A binding site built mostly from loops poses an awkward chemical problem: hydrophobic side chains, charges of both signs and exposed backbone lie close together, and a partner must accommodate them all. Here the site belonged to a DUF2141 domain-containing protein from Sphingomonadaceae, and the binder was a 119-residue nanobody, numbered sequentially rather than by an antibody scheme. Every structure and binding verdict below came from computation, not experiment.

Target sequence: MIPLALVAITALHAVPQRDLGKAEGACRPSETGPAFMVQVDGLKDRSGLLKLEVYPSTDADFLDDDTHLVEKGLVFRRVEVSPAMTGPVRICVRVPSPGRYAISLLHDRNGDHRFNISIDGIGFASNPKLGWSKPKASNSSAIATSGITPTVIVINYRHGLSMRPDRP

Starting binder: QVQLVESGGGLVQPGGSLRLSCAASGFTLSDYNTYWVRQAPGKGPEWLSHMDDDNGDTKYTDSVKGRFTISRDNAKNTLYLQMNSLKPDDTAVYYCVAFRLGNGFKTYWGQGTQVTVSS

Co-folded model of the target and the binder:
């Protein structure tokens, strides 16, 4: 006979974490990893918010709906910060284990929590050249070690009908 | 069921005009970035025009700027491309594309409509 308390504990363990990104994404003080330390280059300005997201490194899951990923028990992390007003801009994000992850970075310049292609910026790990198709996960990924892995993401902005970095 | 359906293509003489329509169903078009793209036989796709999902701002490639106008009727959930001063080089299949990145990546393409400009 299984007691009611054991059934309740089992049911709670089966419930997916709906917001794994915020609480579990940001690095802790004295973080040892596994994590990425993402340096953000090519910012047009220091307005608004930076939203960094970590996905599985498969085309099926990369840039998928966060609720959908969480319900499937797949990795997803989100860190959202204001850019530093001066100096280097870095974002630290924890990952569950060493391995390959796809990473996106949104510069939400007006802070409305939406991607506005005309004013916002976007970048991906490995800095692929952007077209109008969804970038491939294999071209948008970095490999995390057990420690803190540095990587650089250059932000792209709208220029006419293309997305590319602002020039120096 | 999500669908984009282009219409309004056809045969037109050089210097003529056509208006293409792209009716959306299953989603609200104004929540998406929308584009017109054309593909001539044996050539790669050419992205012609964009309408922003937020403020409705528009952009055009140089080859159509001043001749083509993108617009949207939100009540009809329909995107338009007004094409004026048409040239033989404008002969292509024209597609509408709806795109959103944010809480998931979503891109929809229509089936295309043929535009033929010949004297």
């Amino acid at each position: 006979m299984i007691p009611l308390a054991l059934v309740a504990i089992t049911a709670l363990h089966a419930v997916p974490q709906r917001d794994l990104g915020k609480a579990e994404g940001a690095c802790r003080p004295s973080e040892t990893g596994p994590a990425f330390m993402v340096q953000v280059d090519g910012l047009k300005d220091r307005s608004g918010l930076l939203k960094l997201e970590v996905y599985p490194s498969t085309d099926a899951d990369f840039l998928d709906d966060d609720t959908h990923l969480v319900e499937k028990g797949l990795v997803f992390r989100r860190v959202e910060v204001s850019p530093a007003m001066t100096g280097p801009v870095r974002i630290c994000v924890r990952v569950p284990s060493p391995g390959r992850y796809a990473i996106s970075l949104l510069h939400d310049r007006n802070g409305d929590h939406r991607f506005n292609i005309s004013i916002d910026g976007i970048g991906f790990a490995s800095n692929p050249k952007l077209g109008w198709s969804k970038p491939k996960a294999s071209n948008s990924s970095a490999i995390a070690t057990s420690g803190i892995t540095p990587t650089v993401i250059v932000i792209n902005y709208r220029h006419g009908l293309s997305m590319r970095p602002d020039r120096p | 069921q999500v669908q984009l359906v282009e219409s309004g293509g056809g045969l037109v003489q050089p210097g003529g005009s056509l208006r293409l329509s792209c009716a959306a169903s299953g989603f609200t078009l104004s929540d998406y970035n929308t584009y017109w793209v054309r593909q001539a036989p044996g050539k790669g796709p050419e992205w012609l025009s964009h309408m922003d999902d937020d403020n409705g701002d528009t952009k055009y490639t140089d080859s159509v700027k001043g001749r083509f106008t993108i617009s949207r009727d939100n009540a009809k959930n329909t995107l338009y491309l007004q094409m004026n001063s048409l040239k033989p080089d404008d002969t292509a299949v024209y597609y509408c594309v709806a795109f959103r990145l944010g809480n998931g990546f979503k891109t929809y393409w229509g089936q295309g409509t043929q535009v033929t400009v010949s004297s």

Each variant was built on the template, the best design at that point.

Summary for Phe105Trp, in CDR3: a large predicted improvement. The starting binder could not be placed reliably, leaving no earlier contacts to compare. Trp105 formed a backbone-to-backbone hydrogen bond with target Leu63 and lay against target Leu63, Ser133, Lys134 and Pro135. The broad indole plausibly bridged these loops better than a phenyl ring could. This variant became the template.

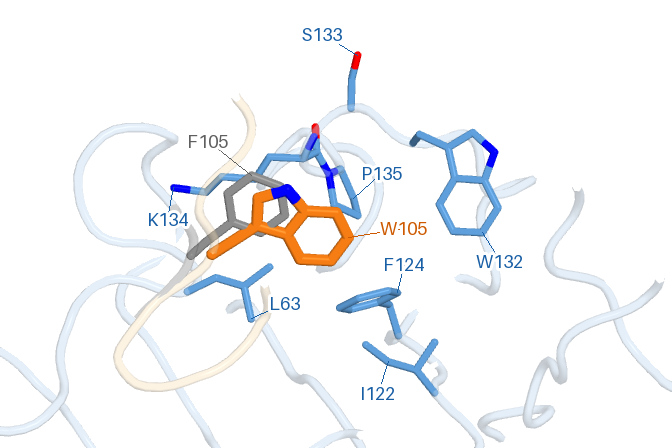
Phe105Trp near target Leu63 and Trp132 to Pro135, with the old side chain gray, the new one orange and target residues blue. The close-ups each come from a single predicted structure, whose polar contacts are dashed; the description keeps to bonds found in a majority of the models.

Scored Asn33Glu and Tyr35Leu in CDR1 with Asp54Glu in CDR2; the computed verdict was inconsequential. Glu33 kept its predecessor's contact with target Ile117 and added a hydrogen bond to that residue's backbone, while Leu35 replaced tyrosine against target Trp132. Asp54 had grazed target Arg114 and Asn116, whereas Glu54 approached target Asp112, where repulsion may have offset any gain. The template stayed.

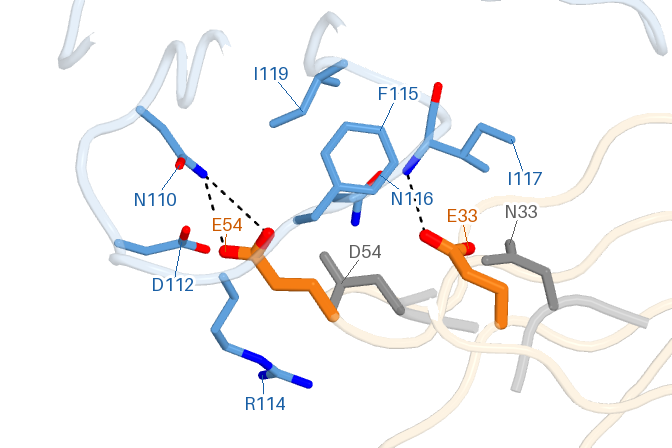
Asp54Glu and Asn33Glu beside target Asp112, Arg114, Asn116 and Ile117.

With Tyr35Phe, Asp54Glu and the CDR3 substitution Gly102Asn, predicted engagement intensified greatly. Phe35 still met target Trp132 without the hydroxyl. Glu54 again sat near target Asp112, but now packed against target Asn116 and hydrogen-bonded to it. Asn102 brushed target Arg114 and Phe115, where glycine had made no lasting contact. Binder His50 also reached target Ile117, and Trp105 gained packing with target Trp132 and a hydrogen bond to its backbone. The interface seemed to settle more closely, although no single substitution could be credited. All three entered the template.

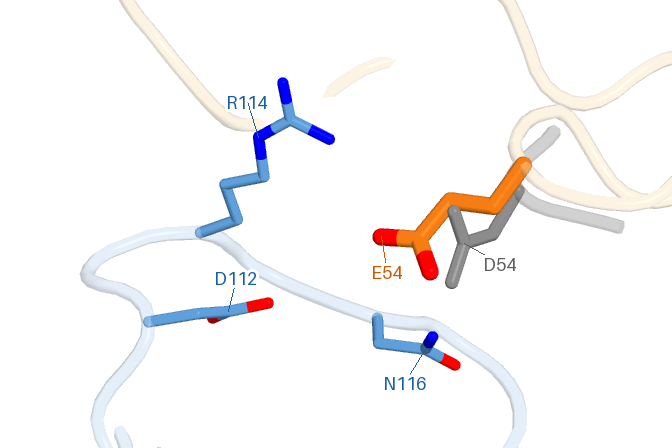
Asp54Glu with target Asp112, Arg114 and Asn116.

For Glu54Gln with Asn103Tyr and Gly104Tyr in CDR3, the computed call was weaker binding than the template. Gln54 kept the contacts with target Asn116 and removed the like-charge pairing. Tyr103 traded a hydrogen bond to target Gln17 for packing against Gln17 and Arg18, and Tyr104 pressed on target Asp64 and Asp65, which glycine had only skimmed. Binder Leu101 gained a backbone hydrogen bond with target Phe115, but Trp105 lost its bond to target Trp132. Bulky rings may have suited this polar patch poorly.

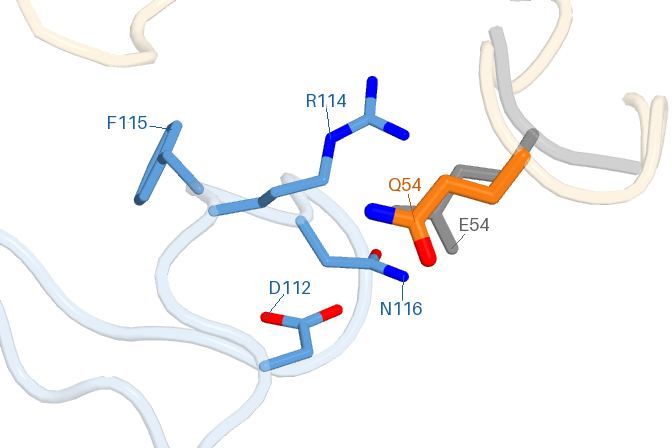
Glu54Gln among target Asp112, Arg114, Phe115 and Asn116.

Given Phe35Tyr, Leu101Phe and Trp105Phe, the binder was expected to bind far worse. Tyr35 stayed on target Trp132, and Phe101, in CDR3, stayed on target Phe115. Phe105 held target Leu63 and Lys134 but gave up Trp132, Ser133 and Pro135. Although binder Asn102 gained contacts, Asn33 and His50 left target Ile117, and Phe99 left target Phe115. Thinner packing across the site probably contributed.

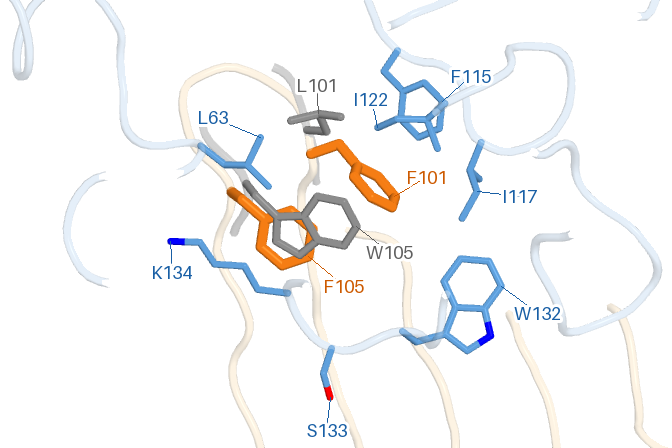
Trp105Phe and Leu101Phe near target Leu63, Phe115, Trp132 and Lys134.

Together, Asn33Glu, Phe35Tyr and Glu54Asp compromised predicted affinity. Glu33 added a hydrogen bond to the backbone of target Ile117, Tyr35 remained on target Trp132, and Asp54 exchanged target Asn116 for a salt bridge with target Arg114. However, binder His50 lost target Ile117, while Phe99 packing and the Trp105 hydrogen bond disappeared from target Trp132. The new polar contacts apparently did not repay those losses.

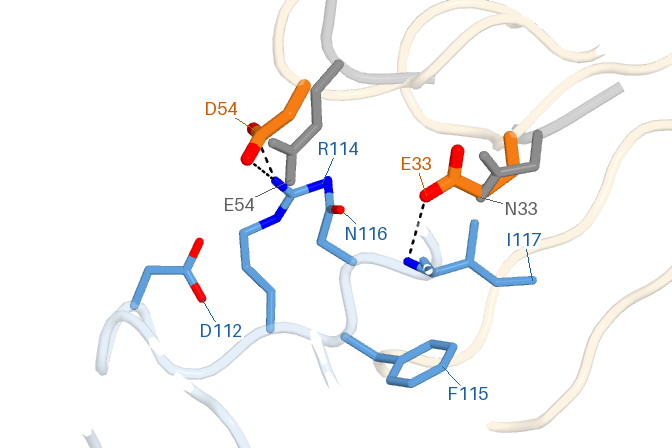
Glu54Asp and Asn33Glu alongside target Arg114, Asn116 and Ile117.

Summary for Asp52Pro, in CDR2: a predicted setback. Aspartate had hydrogen-bonded to target Ser118, and proline found no stable partner. The missing bond was the simplest explanation, though proline might also have constrained the loop.

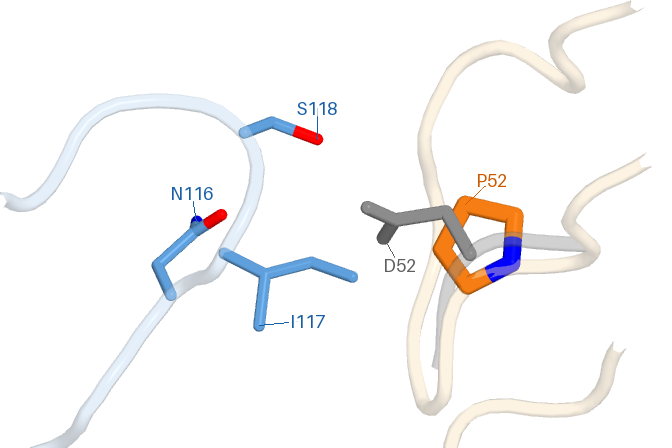
Asp52Pro opposite target Asn116, Ile117 and Ser118.

Scored Asp52Leu, Glu54Gly and Asn102Leu; the modelled verdict was strongly detrimental. Leu52 rested on target Asn116 instead of bonding to Ser118, and Gly54 surrendered the Asn116 hydrogen bond. Leu102 packed against target Leu106, Arg114 and Phe115, more fully than asparagine had. Other contacts rearranged: binder His50 picked up target Ser118, but His50 and Lys59 stopped packing against target Arg158. Stripping polar groups from CDR2 plausibly cost more than the added hydrophobic contact returned.

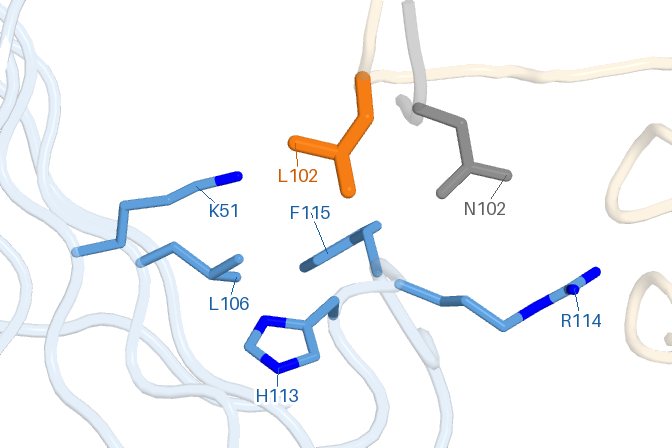
Asn102Leu beside target Leu106, Arg114 and Phe115.

With Phe99Ile, in CDR3, predicted engagement remained about steady. Phenylalanine had touched target Phe115, Ile117 and Trp132; isoleucine kept only Trp132, from which binder Trp105 and Thr107 disengaged. Neighbors may have compensated, as Leu101 reached target Ile117 and Asn102 engaged target Arg114 and the Phe115 backbone. The template kept Phe99.

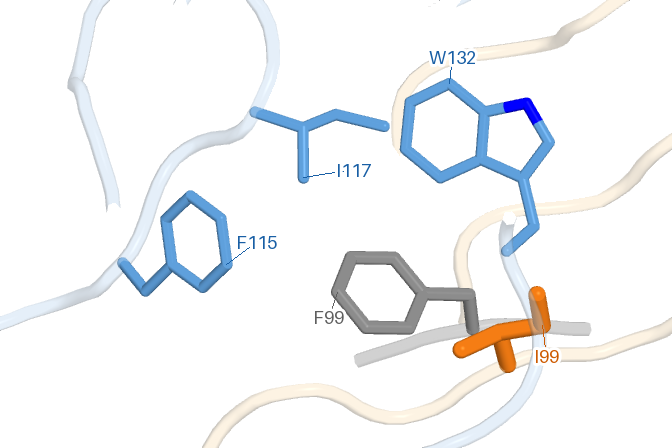
Phe99Ile with target Phe115, Ile117 and Trp132.

For Leu101Ile, the computed call was weakened binding. Both isomers contacted target Phe115, and binder Asn102 gained a bond to its backbone. Yet Phe99 lost that target residue, and Trp105 lost target Trp132. Branching nearer the backbone may have unsettled the surrounding CDR3 packing.

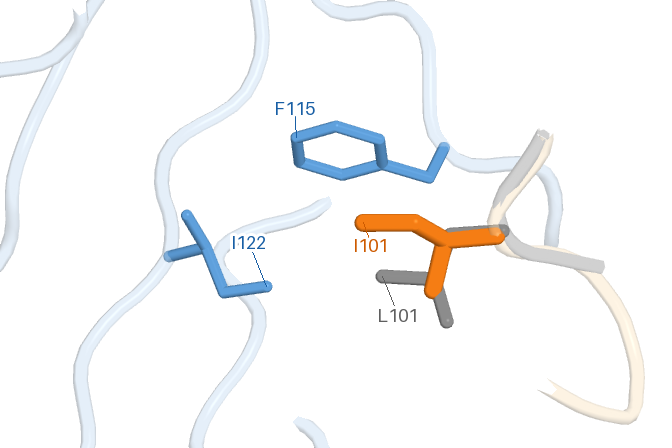
Leu101Ile near target Phe115 and Ile122.

Given Leu101Tyr, the binder was expected to bind much as before. Tyrosine retained target Phe115 and extended to target Leu63 and Ile122, while binder Lys59 came near the like charge of target Arg158. There seemed to be room for a ring, with repulsion perhaps cancelling its benefit. Leu101 stayed in the template.

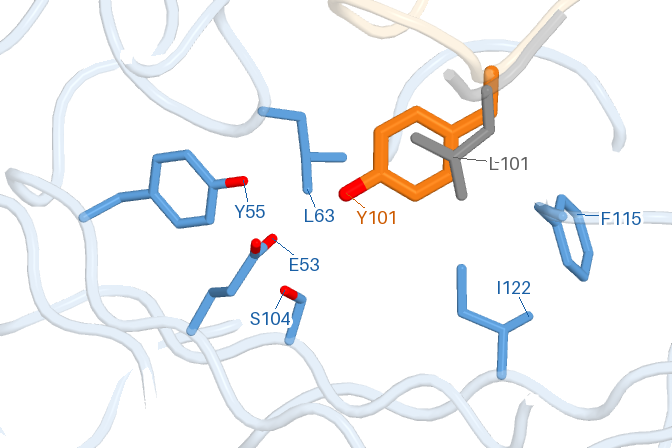
Leu101Tyr among target Leu63, Phe115 and Ile122.

The Trp105Val substitution compromised modelled affinity. Valine preserved the backbone bond with target Leu63 and packing against Leu63 and Lys134, but lost target Trp132, Ser133 and Pro135. Binder Phe99 also released target Phe115 and Ile117, despite gains at Leu101 and Asn102. This single substitution suggested that the indole's reach mattered beyond the backbone pairing.

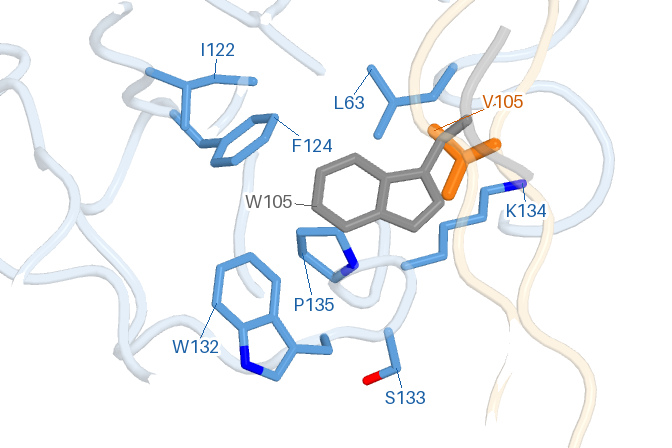
Trp105Val beside target Leu63 and Trp132 to Pro135.

Summary for Lys59Glu, in CDR2: a large predicted setback. Lysine had packed against target Arg158, whereas glutamate only grazed target Arg158, Gly160 and Leu161. No salt bridge formed despite the opposite charges. Lysine's long hydrocarbon stem may have been the useful feature, though the contacts did not fully explain so large a drop.

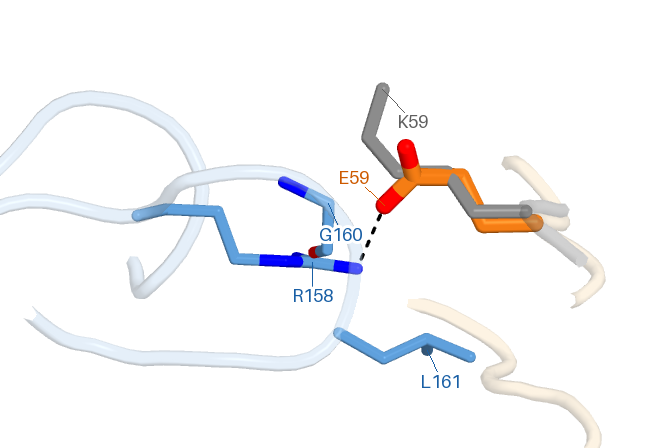
Lys59Glu with target Arg158, Gly160 and Leu161.

Scored Phe99Pro, Leu101Phe and Trp105Phe; the predicted verdict was severely detrimental. Pro99 retained only a glancing contact with target Trp132, while Phe101 spread from target Phe115 onto Ile117 and Trp132. Phe105 kept the indole's partners except target Trp132. With so much surface still covered, the contacts explained little; a proline-distorted loop and the smaller ring at 105 were both possible causes.

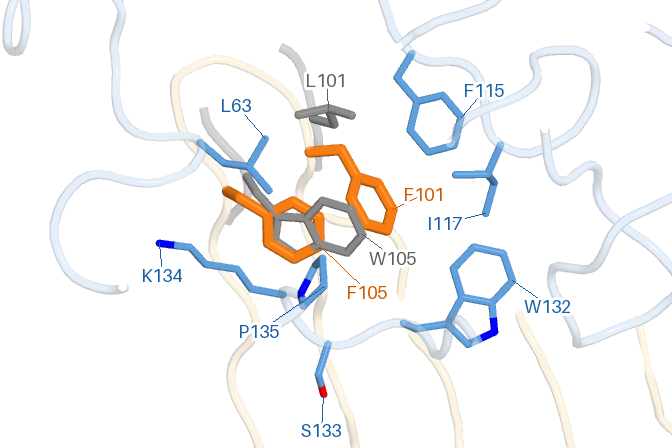
Trp105Phe and Leu101Phe among target Leu63, Phe115, Ile117 and Trp132.

With Asp52Glu, Gly104Ser and Trp105Glu, predicted engagement faded sharply. The binder shifted on the target. Glu52 kept a hydrogen bond to target Ser118 and added bonds to its backbone and to target Asn116, but Ser104 lost glycine's light contacts and Glu105 merely brushed target Lys134. Binder Glu54 also lost its hydrogen bond. Replacing the indole with a carboxylate, which is costly to bury, probably helped dislodge CDR3.

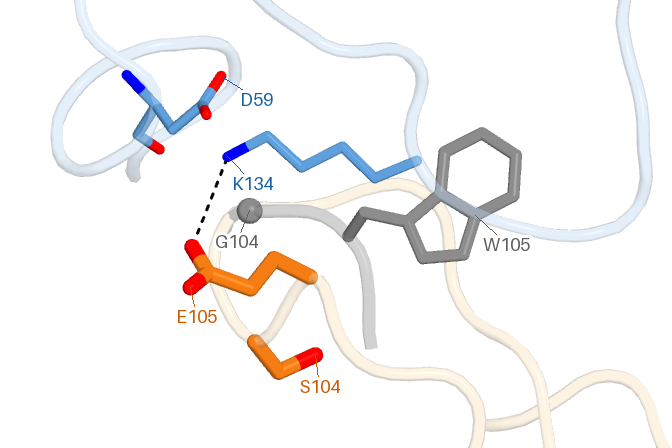
Trp105Glu and Gly104Ser near target Asp59 and Lys134, with the old binder laid onto the new pose.

The Gly104Asp substitution reduced predicted affinity. Glycine had lightly touched target Leu63, Asp64 and Asp65; aspartate made no persistent contact, and binder His50 lost target Ile117. The acidic target loop may have repelled the added carboxylate.

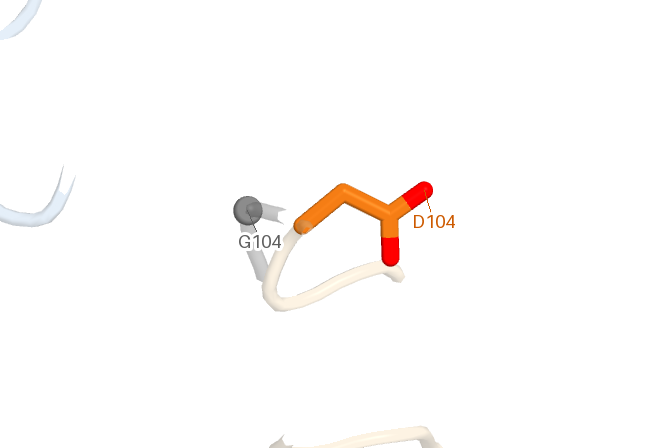
Gly104Asp with the old binder laid onto the new pose and no target residue close enough to draw.

The best design overall carried Tyr35Phe, Asp54Glu, Gly102Asn and Phe105Trp. It was predicted to bind far better than the start, with a confidently modelled interface.

Final binder: QVQLVESGGGLVQPGGSLRLSCAASGFTLSDYNTFWVRQAPGKGPEWLSHMDDENGDTKYTDSVKGRFTISRDNAKNTLYLQMNSLKPDDTAVYYCVAFRLNNGWKTYWGQGTQVTVSS

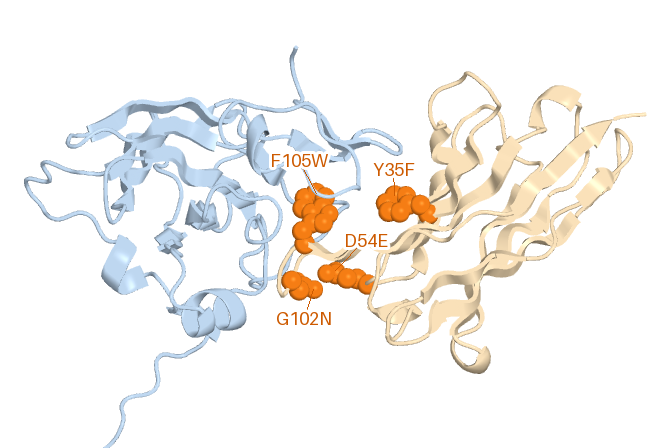
The final complex, with the target pale blue, the binder pale orange and side chains differing from the start as orange spheres.

The predictions favored hydrophobic packing supported by well-placed hydrogen bonds. The clearest preference was tryptophan at binder position 105, spanning target Leu63 and the Trp132 to Pro135 loop. Binder Phe35, Trp47 and Phe99 gathered around target Trp132, while Asn33, His50, Phe99 and Leu101 covered the patch formed by target Phe115 and Ile117. Position 99 tolerated isoleucine, and 101 tolerated tyrosine. In CDR2, the models favored a hydrogen-bonding aspartate at 52 for target Ser118 and a long lysine at 59 against target Arg158. Phe35, Glu54 and Asn102 were supported only as a set.

The predictions argued against smaller or acidic residues at 105, isoleucine at 101, proline at 52, and acids at 59 or 104. An added salt bridge or extra packing was not enough when established contacts loosened elsewhere.